A histidine on a helix of the acetolactate synthase small subunit from Pseudomonadota is the landmark of this target site. Small and nonpolar side chains run from it to a proline at the start of the helix, with a strand alongside and charged residues around the rim.

Target sequence: MDQKKYKSMKRIISILIENKPGALARVVGLFHQRGYNIETLNVGPVFDGSYSRMTVTTRGTESDVEQITKQINKIIDVIKVSDLTEGEHHEYEFILAKFKHTDKILKTLKALNGKIHEKNKEAMVMSAWGSSSEIELAIKTIGKTNLIELVRSGSLGLHEGIKVLKI

Starting design, a 63-residue minibinder: GGGDDDEELARRRRFYEVTLNALEPVAAYMARKLREHPIDLTDDDREGYELYLSLQDEYRALN

Co-folded model of the target and the binder:
């Protein structure tokens, strides 16, 4: 029996949907109704503006993801769904953080491609980016009570190589 | 136990925070269209907006 099939782990799912008001809500509604976990969610228009690309990270077994993807595919607004977890892929998340200057936080964010956008005696604002795991660890290391404000983009995912998620 | 319940509550709270953040621009658009141009919204669009409001209420009740 393949032990990986039954192991609950982080999964990254990419979804191509029609770019209209109800499409995103219908996908979120499915996750909500079925009790599926969501750790990050990113959505944005694709190049031509008719479609949007969602990237959802969740936690589950391979069987859970197979069921999730089958159910997502039944939604009328969904063009294509792919489980990026099993293949080679790229995954990054962008954040903006506001905090009272602390060398620990500054160094933590600089290690994640950090850039200072604002600095005064009350606060600093920095951007940072990295893999989902790196961002998650950094936030845990910093501690949410040490941040005045945090904005996360959610993960973006892309197949490695020439494989594409298209019509 | 208490530790498992705390982790489950944190995962549920995270779900609402993530989904509400993602839906907020869509909800703002739908709210504006309902005020100004209601005939342009489909039944599906209205159902989507109602889902957002439901998630918002559930999140408030959780906190």

Nothing here is measured in a lab: structures and outcomes alike are computed predictions.

The binder's first helix lays F15, V18, T19, A22 and L23 across the target's helix and strand, while V26, Y29 and M30 gather around target P21. On its second helix, D44 forms a salt bridge with target R26, and E58 hydrogen-bonds to the histidine, H32. Each trial alters the working design, meaning the best so far, and is judged against it.

Trial 1, V18→S + D45→L, is strongly disfavored by the calculation. Binder V18 rests against target I38, T40 and L41, whereas D45, on the second helix, only grazes target P21. The variant cannot be placed reliably on the target. Losing valine's nonpolar cover over the strand is the likelier cause, though the two changes are not separated.

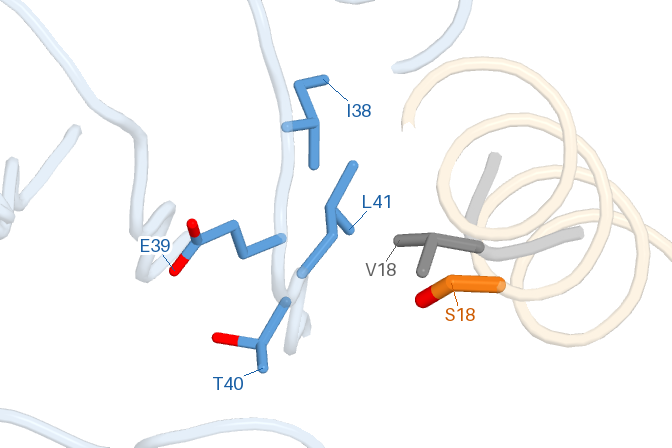
V18→S overlaid on the earlier pose near target I38, T40 and L41, with the old side chain gray, the new one orange and target residues blue. Here and below, any dashes link polar atoms that lie close in one sampled model; only those that persist from model to model count as bonds in the text.

Trial 2 makes L51→F, and the calculation favors it. From the second helix, leucine reaches only target A25, while phenylalanine lies across A25, V28, G29 and H32. The broad ring probably suits the shallow surface left by alanine and glycine. Although binder V18 loses target I38 and binder L23 loses target V28, F51 joins the working design.

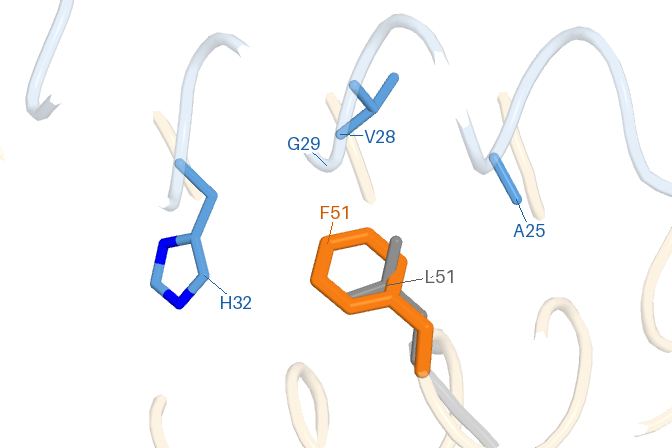
L51→F beside target A25, V28, G29 and H32.

In trial 3, L23→K is heavily disfavored. The leucine, midway along the first helix, sits against target L24 and A25, and with lysine there no dependable complex is predicted. This single change suggests that the nonpolar patch cannot accommodate a charge in place of leucine.

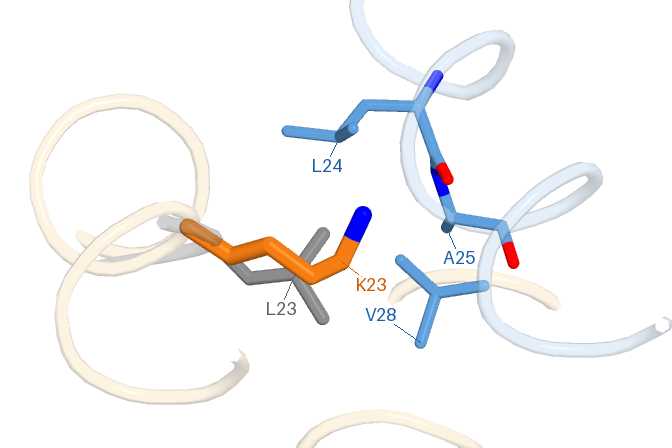
L23→K overlaid on the earlier pose near target L24, A25 and V28.

Trial 4 pairs T19→L + D44→E, which the calculation strongly disfavors. Binder T19 contacts target V28, and D44 now only brushes target R26. The variant's placement is uncertain, so its contacts are unknown. Leucine may be too bulky for threonine's space, but the pair does not isolate that effect.

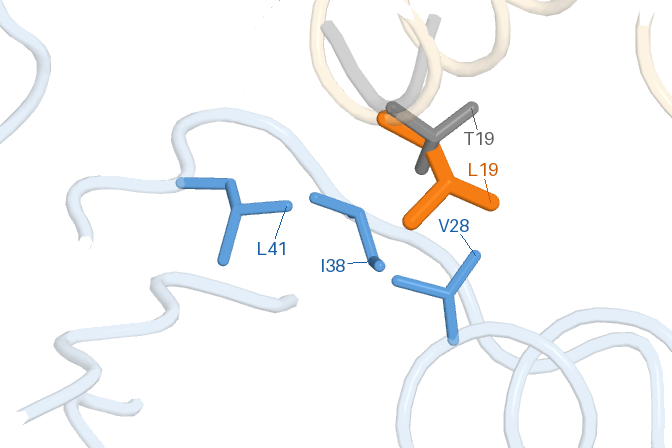
T19→L overlaid on the earlier pose near target V28, I38 and L41.

T19→K + V26→I, trial 5, is disfavored by a wide margin. Both positions face the target from the first helix, T19 at target V28 and V26 at target P21, and no reliable arrangement survives. A long, charged lysine among nonpolar residues is a plausible cause, though isoleucine could also crowd the proline.

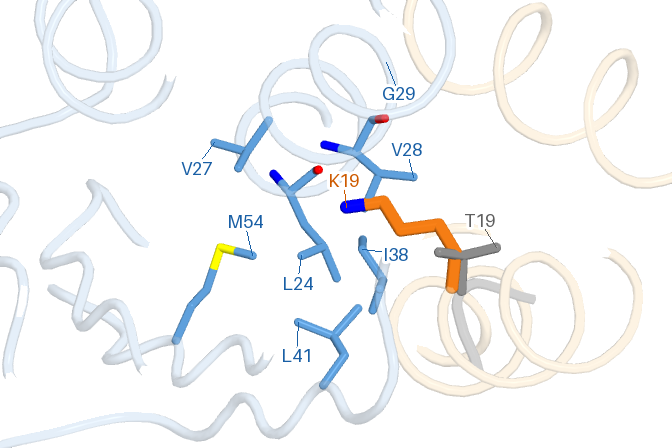
T19→K overlaid on the earlier pose near target L24, V28, I38 and L41.

Trial 6 combines Y16→S + L23→K and is strongly disfavored. Binder Y16 only skims target H32, while L23 meets target L24 and A25. The variant has no trustworthy pose. Since L23→K does this alone, little can be learned about the serine.

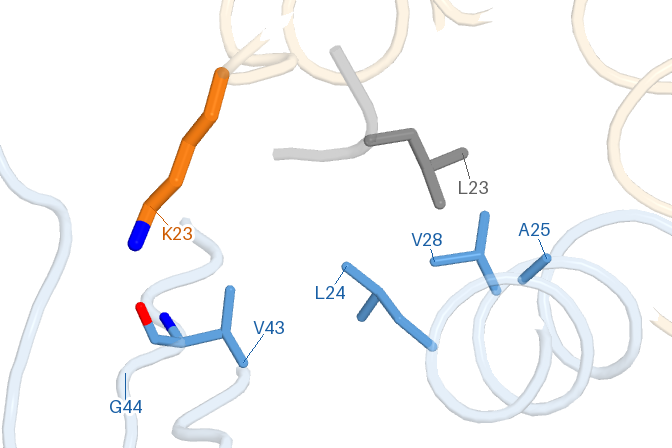
L23→K overlaid on the earlier pose near target L24, A25, V28 and V43.

With L23→G + L55→M, trial 7 is sharply disfavored. Glycine removes the side chain that covers target L24 and A25, and it tends to loosen helices. Methionine replaces a second-helix leucine that leans on target H32. No convincing complex emerges; the glycine is the stronger suspect, without being tested alone.

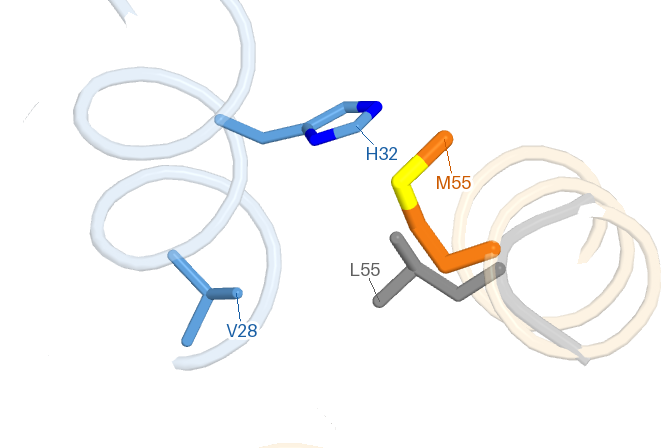
L55→M overlaid on the earlier pose near target V28 and H32.

Trial 8, D44→E + D45→E, is neither favored nor disfavored. The longer binder E44 lies against target R26 and forms a salt bridge with it, but also approaches the like charge of target D77. Binder E45 touches target P21, as D45 does in the working design. Attraction and repulsion may roughly cancel, and the pair is not kept.

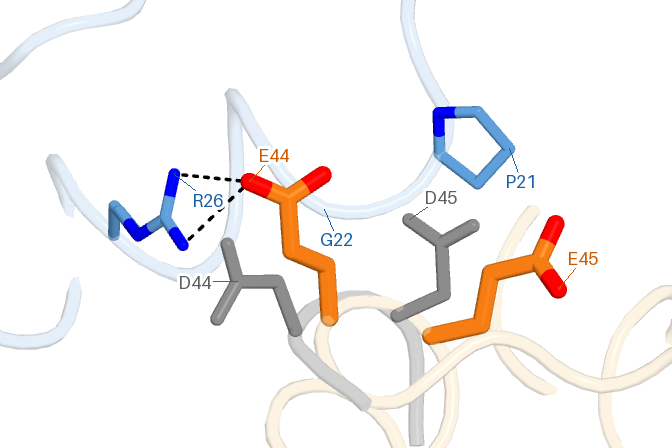
D44→E + D45→E beside target P21, G22 and R26.

Trial 9 brings R14→K + F15→M, and the calculation disfavors it heavily. Binder R14 hydrogen-bonds to the backbone of target E39 and forms a salt bridge with target E136, while F15 nestles among target F31, H32 and I38. The new contacts cannot be read with confidence. Lysine keeps the charge and methionine the nonpolar character, so arginine's forked tip, the aromatic ring or both probably matter.

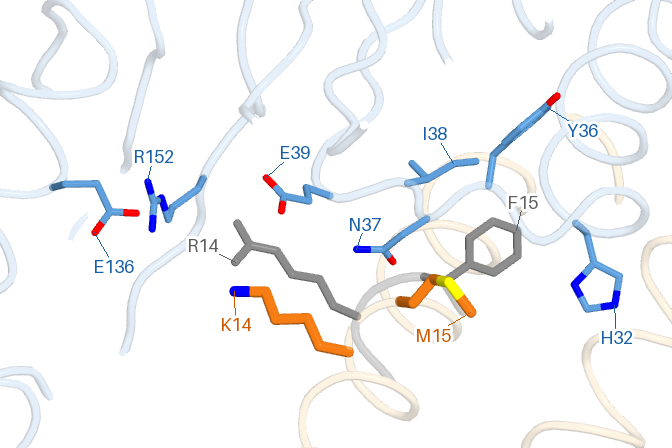
R14→K + F15→M beside target H32, I38, E39, E136 and R152.

In trial 10, L23→Y + D44→W is strongly disfavored. Tyrosine brings a large ring and a hydroxyl to the position facing target L24 and A25, and tryptophan removes the negative charge near target R26. Either could be responsible, and the predicted complex is too uncertain to decide between them.

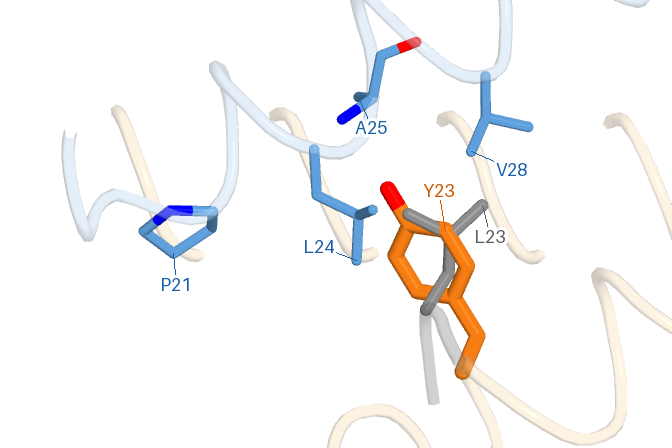
L23→Y beside target P21, L24, A25 and V28.

Trial 11 is L23→V alone, which the calculation sharply disfavors. Leucine's contacts with target L24 and A25 give way to a binder with no settled position. Nonpolar character is evidently not enough. Valine is shorter and branches close to the backbone, so it may both fall short of the patch and suit the helix less well.

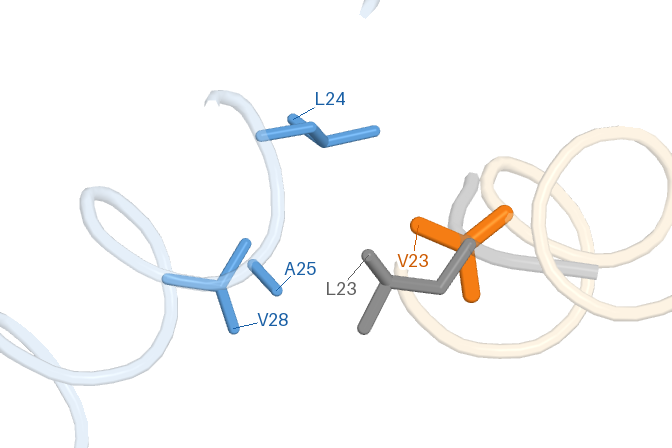
L23→V overlaid on the earlier pose near target L24, A25 and V28.

F15→Y + D57→E, trial 12, is heavily disfavored. Binder D57 has no lasting contact with the target, which points toward the ring lying against target F31, H32 and I38. An added hydroxyl may find neither room nor a partner there, though with two changes and no reliable pose this remains an inference.

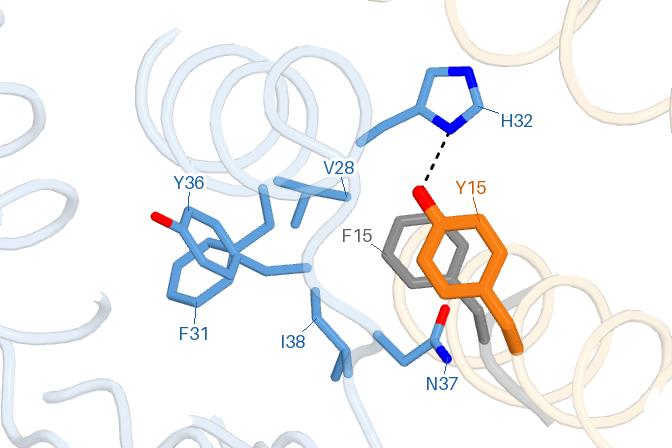
F15→Y beside target F31, H32, Y36 and I38.

Trial 13 makes V18→A + T19→E and is disfavored by a large margin. Alanine shortens the side chain resting on target T40 and L41, and glutamate puts a charge at the position next to target V28. The variant cannot be positioned with any certainty. Both changes plausibly erode the same nonpolar stretch of interface.

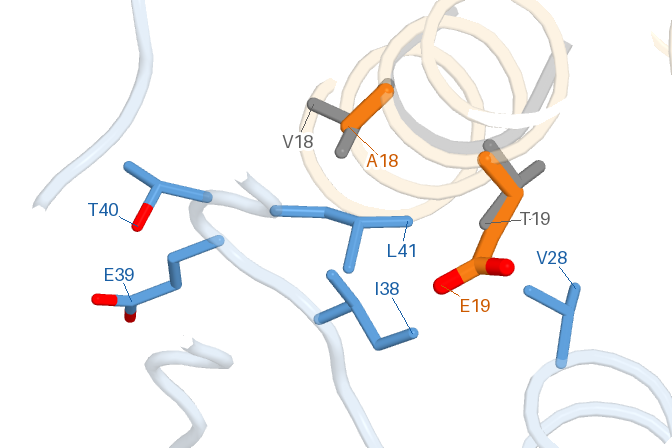
V18→A + T19→E overlaid on the earlier pose near target V28, T40 and L41.

In trial 14, M30→V + D44→E is favored by the calculation. Binder V30 only grazes target P21, where methionine made fuller contact, while E44 settles against target R26, which aspartate scarcely reached. The extra reach may help, but D44→E brings no net gain alongside D45→E in trial 8, so neither change can take the credit. Both enter the working design.

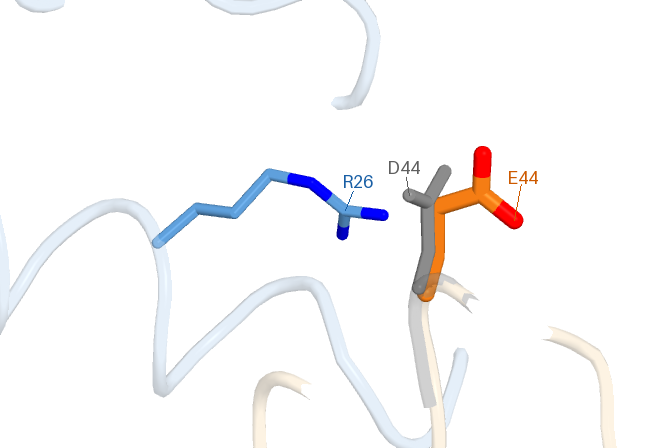
D44→E beside target R26.

Trial 15, L23→F + F51→Y, comes out about level. Binder F23 keeps target L24 and A25 and adds V28, while Y51 keeps target A25, V28 and G29 but gives up H32. Elsewhere, binder Y16 gains a hydrogen bond to H32, and E44 trades its packing against target R26 for contact with K20 and a backbone hydrogen bond to G22. Binder Y29 and D45 lose target P21. Gains and losses appear to balance, and the working design stays as it is.

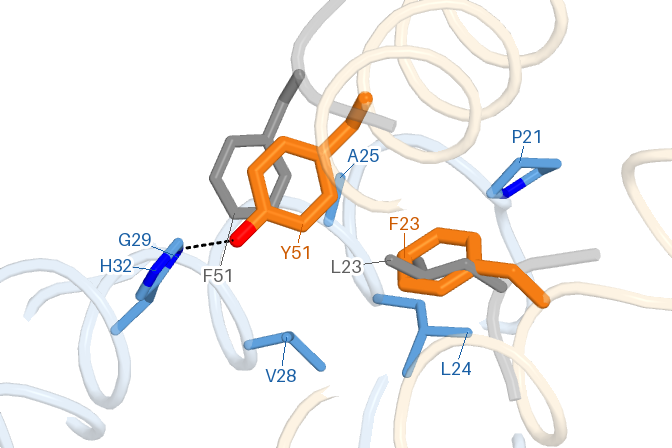
L23→F + F51→Y beside target L24, A25, V28, G29 and H32.

Trial 16 introduces T19→S + D40→N, which the calculation disfavors. Serine lacks threonine's methyl group and only brushes target V28 and I38, although binder V18 regains I38. Binder position 40, in a loop, has no steady target contact either way, so the thinner packing against V28 is the likelier explanation.

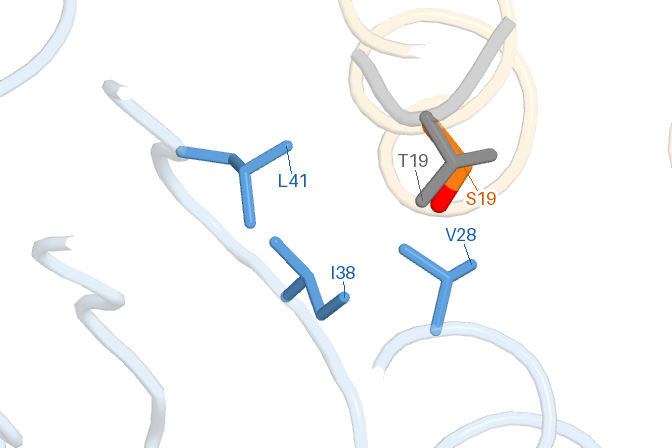
T19→S beside target V28, I38 and L41.

L23→F + G48→K, trial 17, is strongly disfavored. Binder G48, on the second helix, lightly touches target A25, which L23 also contacts, and the variant finds no dependable placement. Because F23 is tolerated in trial 15, suspicion falls on a lysine forced into a tight space. That tolerance is seen only with Y51, however, so the phenylalanine is not cleared.

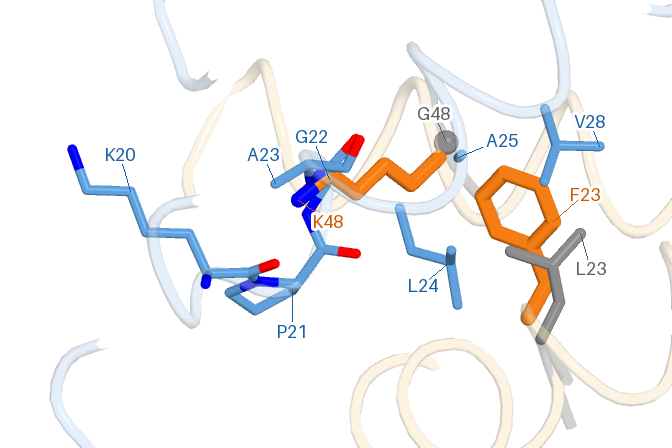
L23→F + G48→K overlaid on the earlier pose near target P21, G22, L24 and A25.

Trial 18 makes A10→E + D45→Q, and the calculation heavily disfavors it. Binder E10 gains a salt bridge with target K144 where alanine had no steady contact, and Q45 touches target P21 as aspartate did. Binder Y29 loses P21, but these contacts do not explain so large a setback.

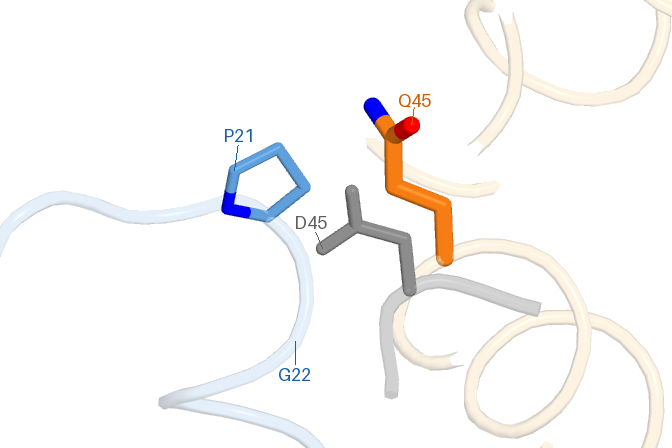
D45→Q beside target P21 and G22.

In trial 19, I39→E + E47→I is strongly favored by the calculation. On the second helix, I47 rests on target G22, where glutamate made no steady contact. The binder's loop position 39 stays clear of the target before and after. Binder Y16, V30 and E44 gain packing against target H32, P21 and K20 respectively, while L23, Y29 and E44 lose it against A25, P21 and R26. A nonpolar cover for the glycine is a plausible benefit, but the loop change may contribute too. Both are kept.

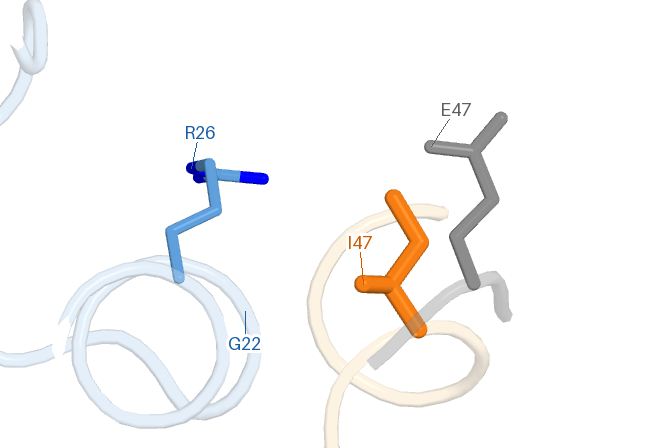
E47→I beside target G22 and R26.

The best design overall carries M30→V + I39→E + D44→E + E47→I + L51→F. The calculation strongly favors it over the start and predicts its interface with confidence.

Final sequence: GGGDDDEELARRRRFYEVTLNALEPVAAYVARKLREHPEDLTDEDRIGYEFYLSLQDEYRALN

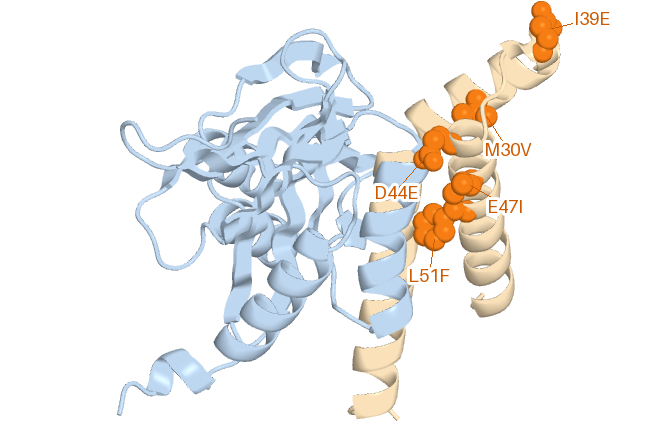
The whole final complex, with the target pale blue, the binder pale orange and side chains that differ from the start as orange spheres.

Against this target, the predictions favor a closely fitted, mostly nonpolar face on the binder's first helix. It has phenylalanine at 15 against target F31, H32 and I38, valine at 18 and alanine at 22 on the strand, and compact threonine at 19 against target V28. Position 23 needs a nonpolar side chain long enough to reach target L24: leucine serves, and phenylalanine is tolerated alongside Y51. At one end R14 ties into target E39 and E136, and at the other V26 and V30 cover target P21.

On the second helix, the predictions favor an aromatic ring at 51 over target A25, V28 and G29, the only gain traced to a single change. Isoleucine at 47 over target G22 and glutamate at 44 near target K20 and R26 each belong to a favored pair, and E58 retains its hydrogen bond to target H32. The clearest things to avoid are lysine and valine at binder position 23. Paired changes also argue, less directly, against glycine or tyrosine there, smaller residues at 18, charge, bulk or serine at 19, lysine at 48, and even conservative replacements at 14 and 15.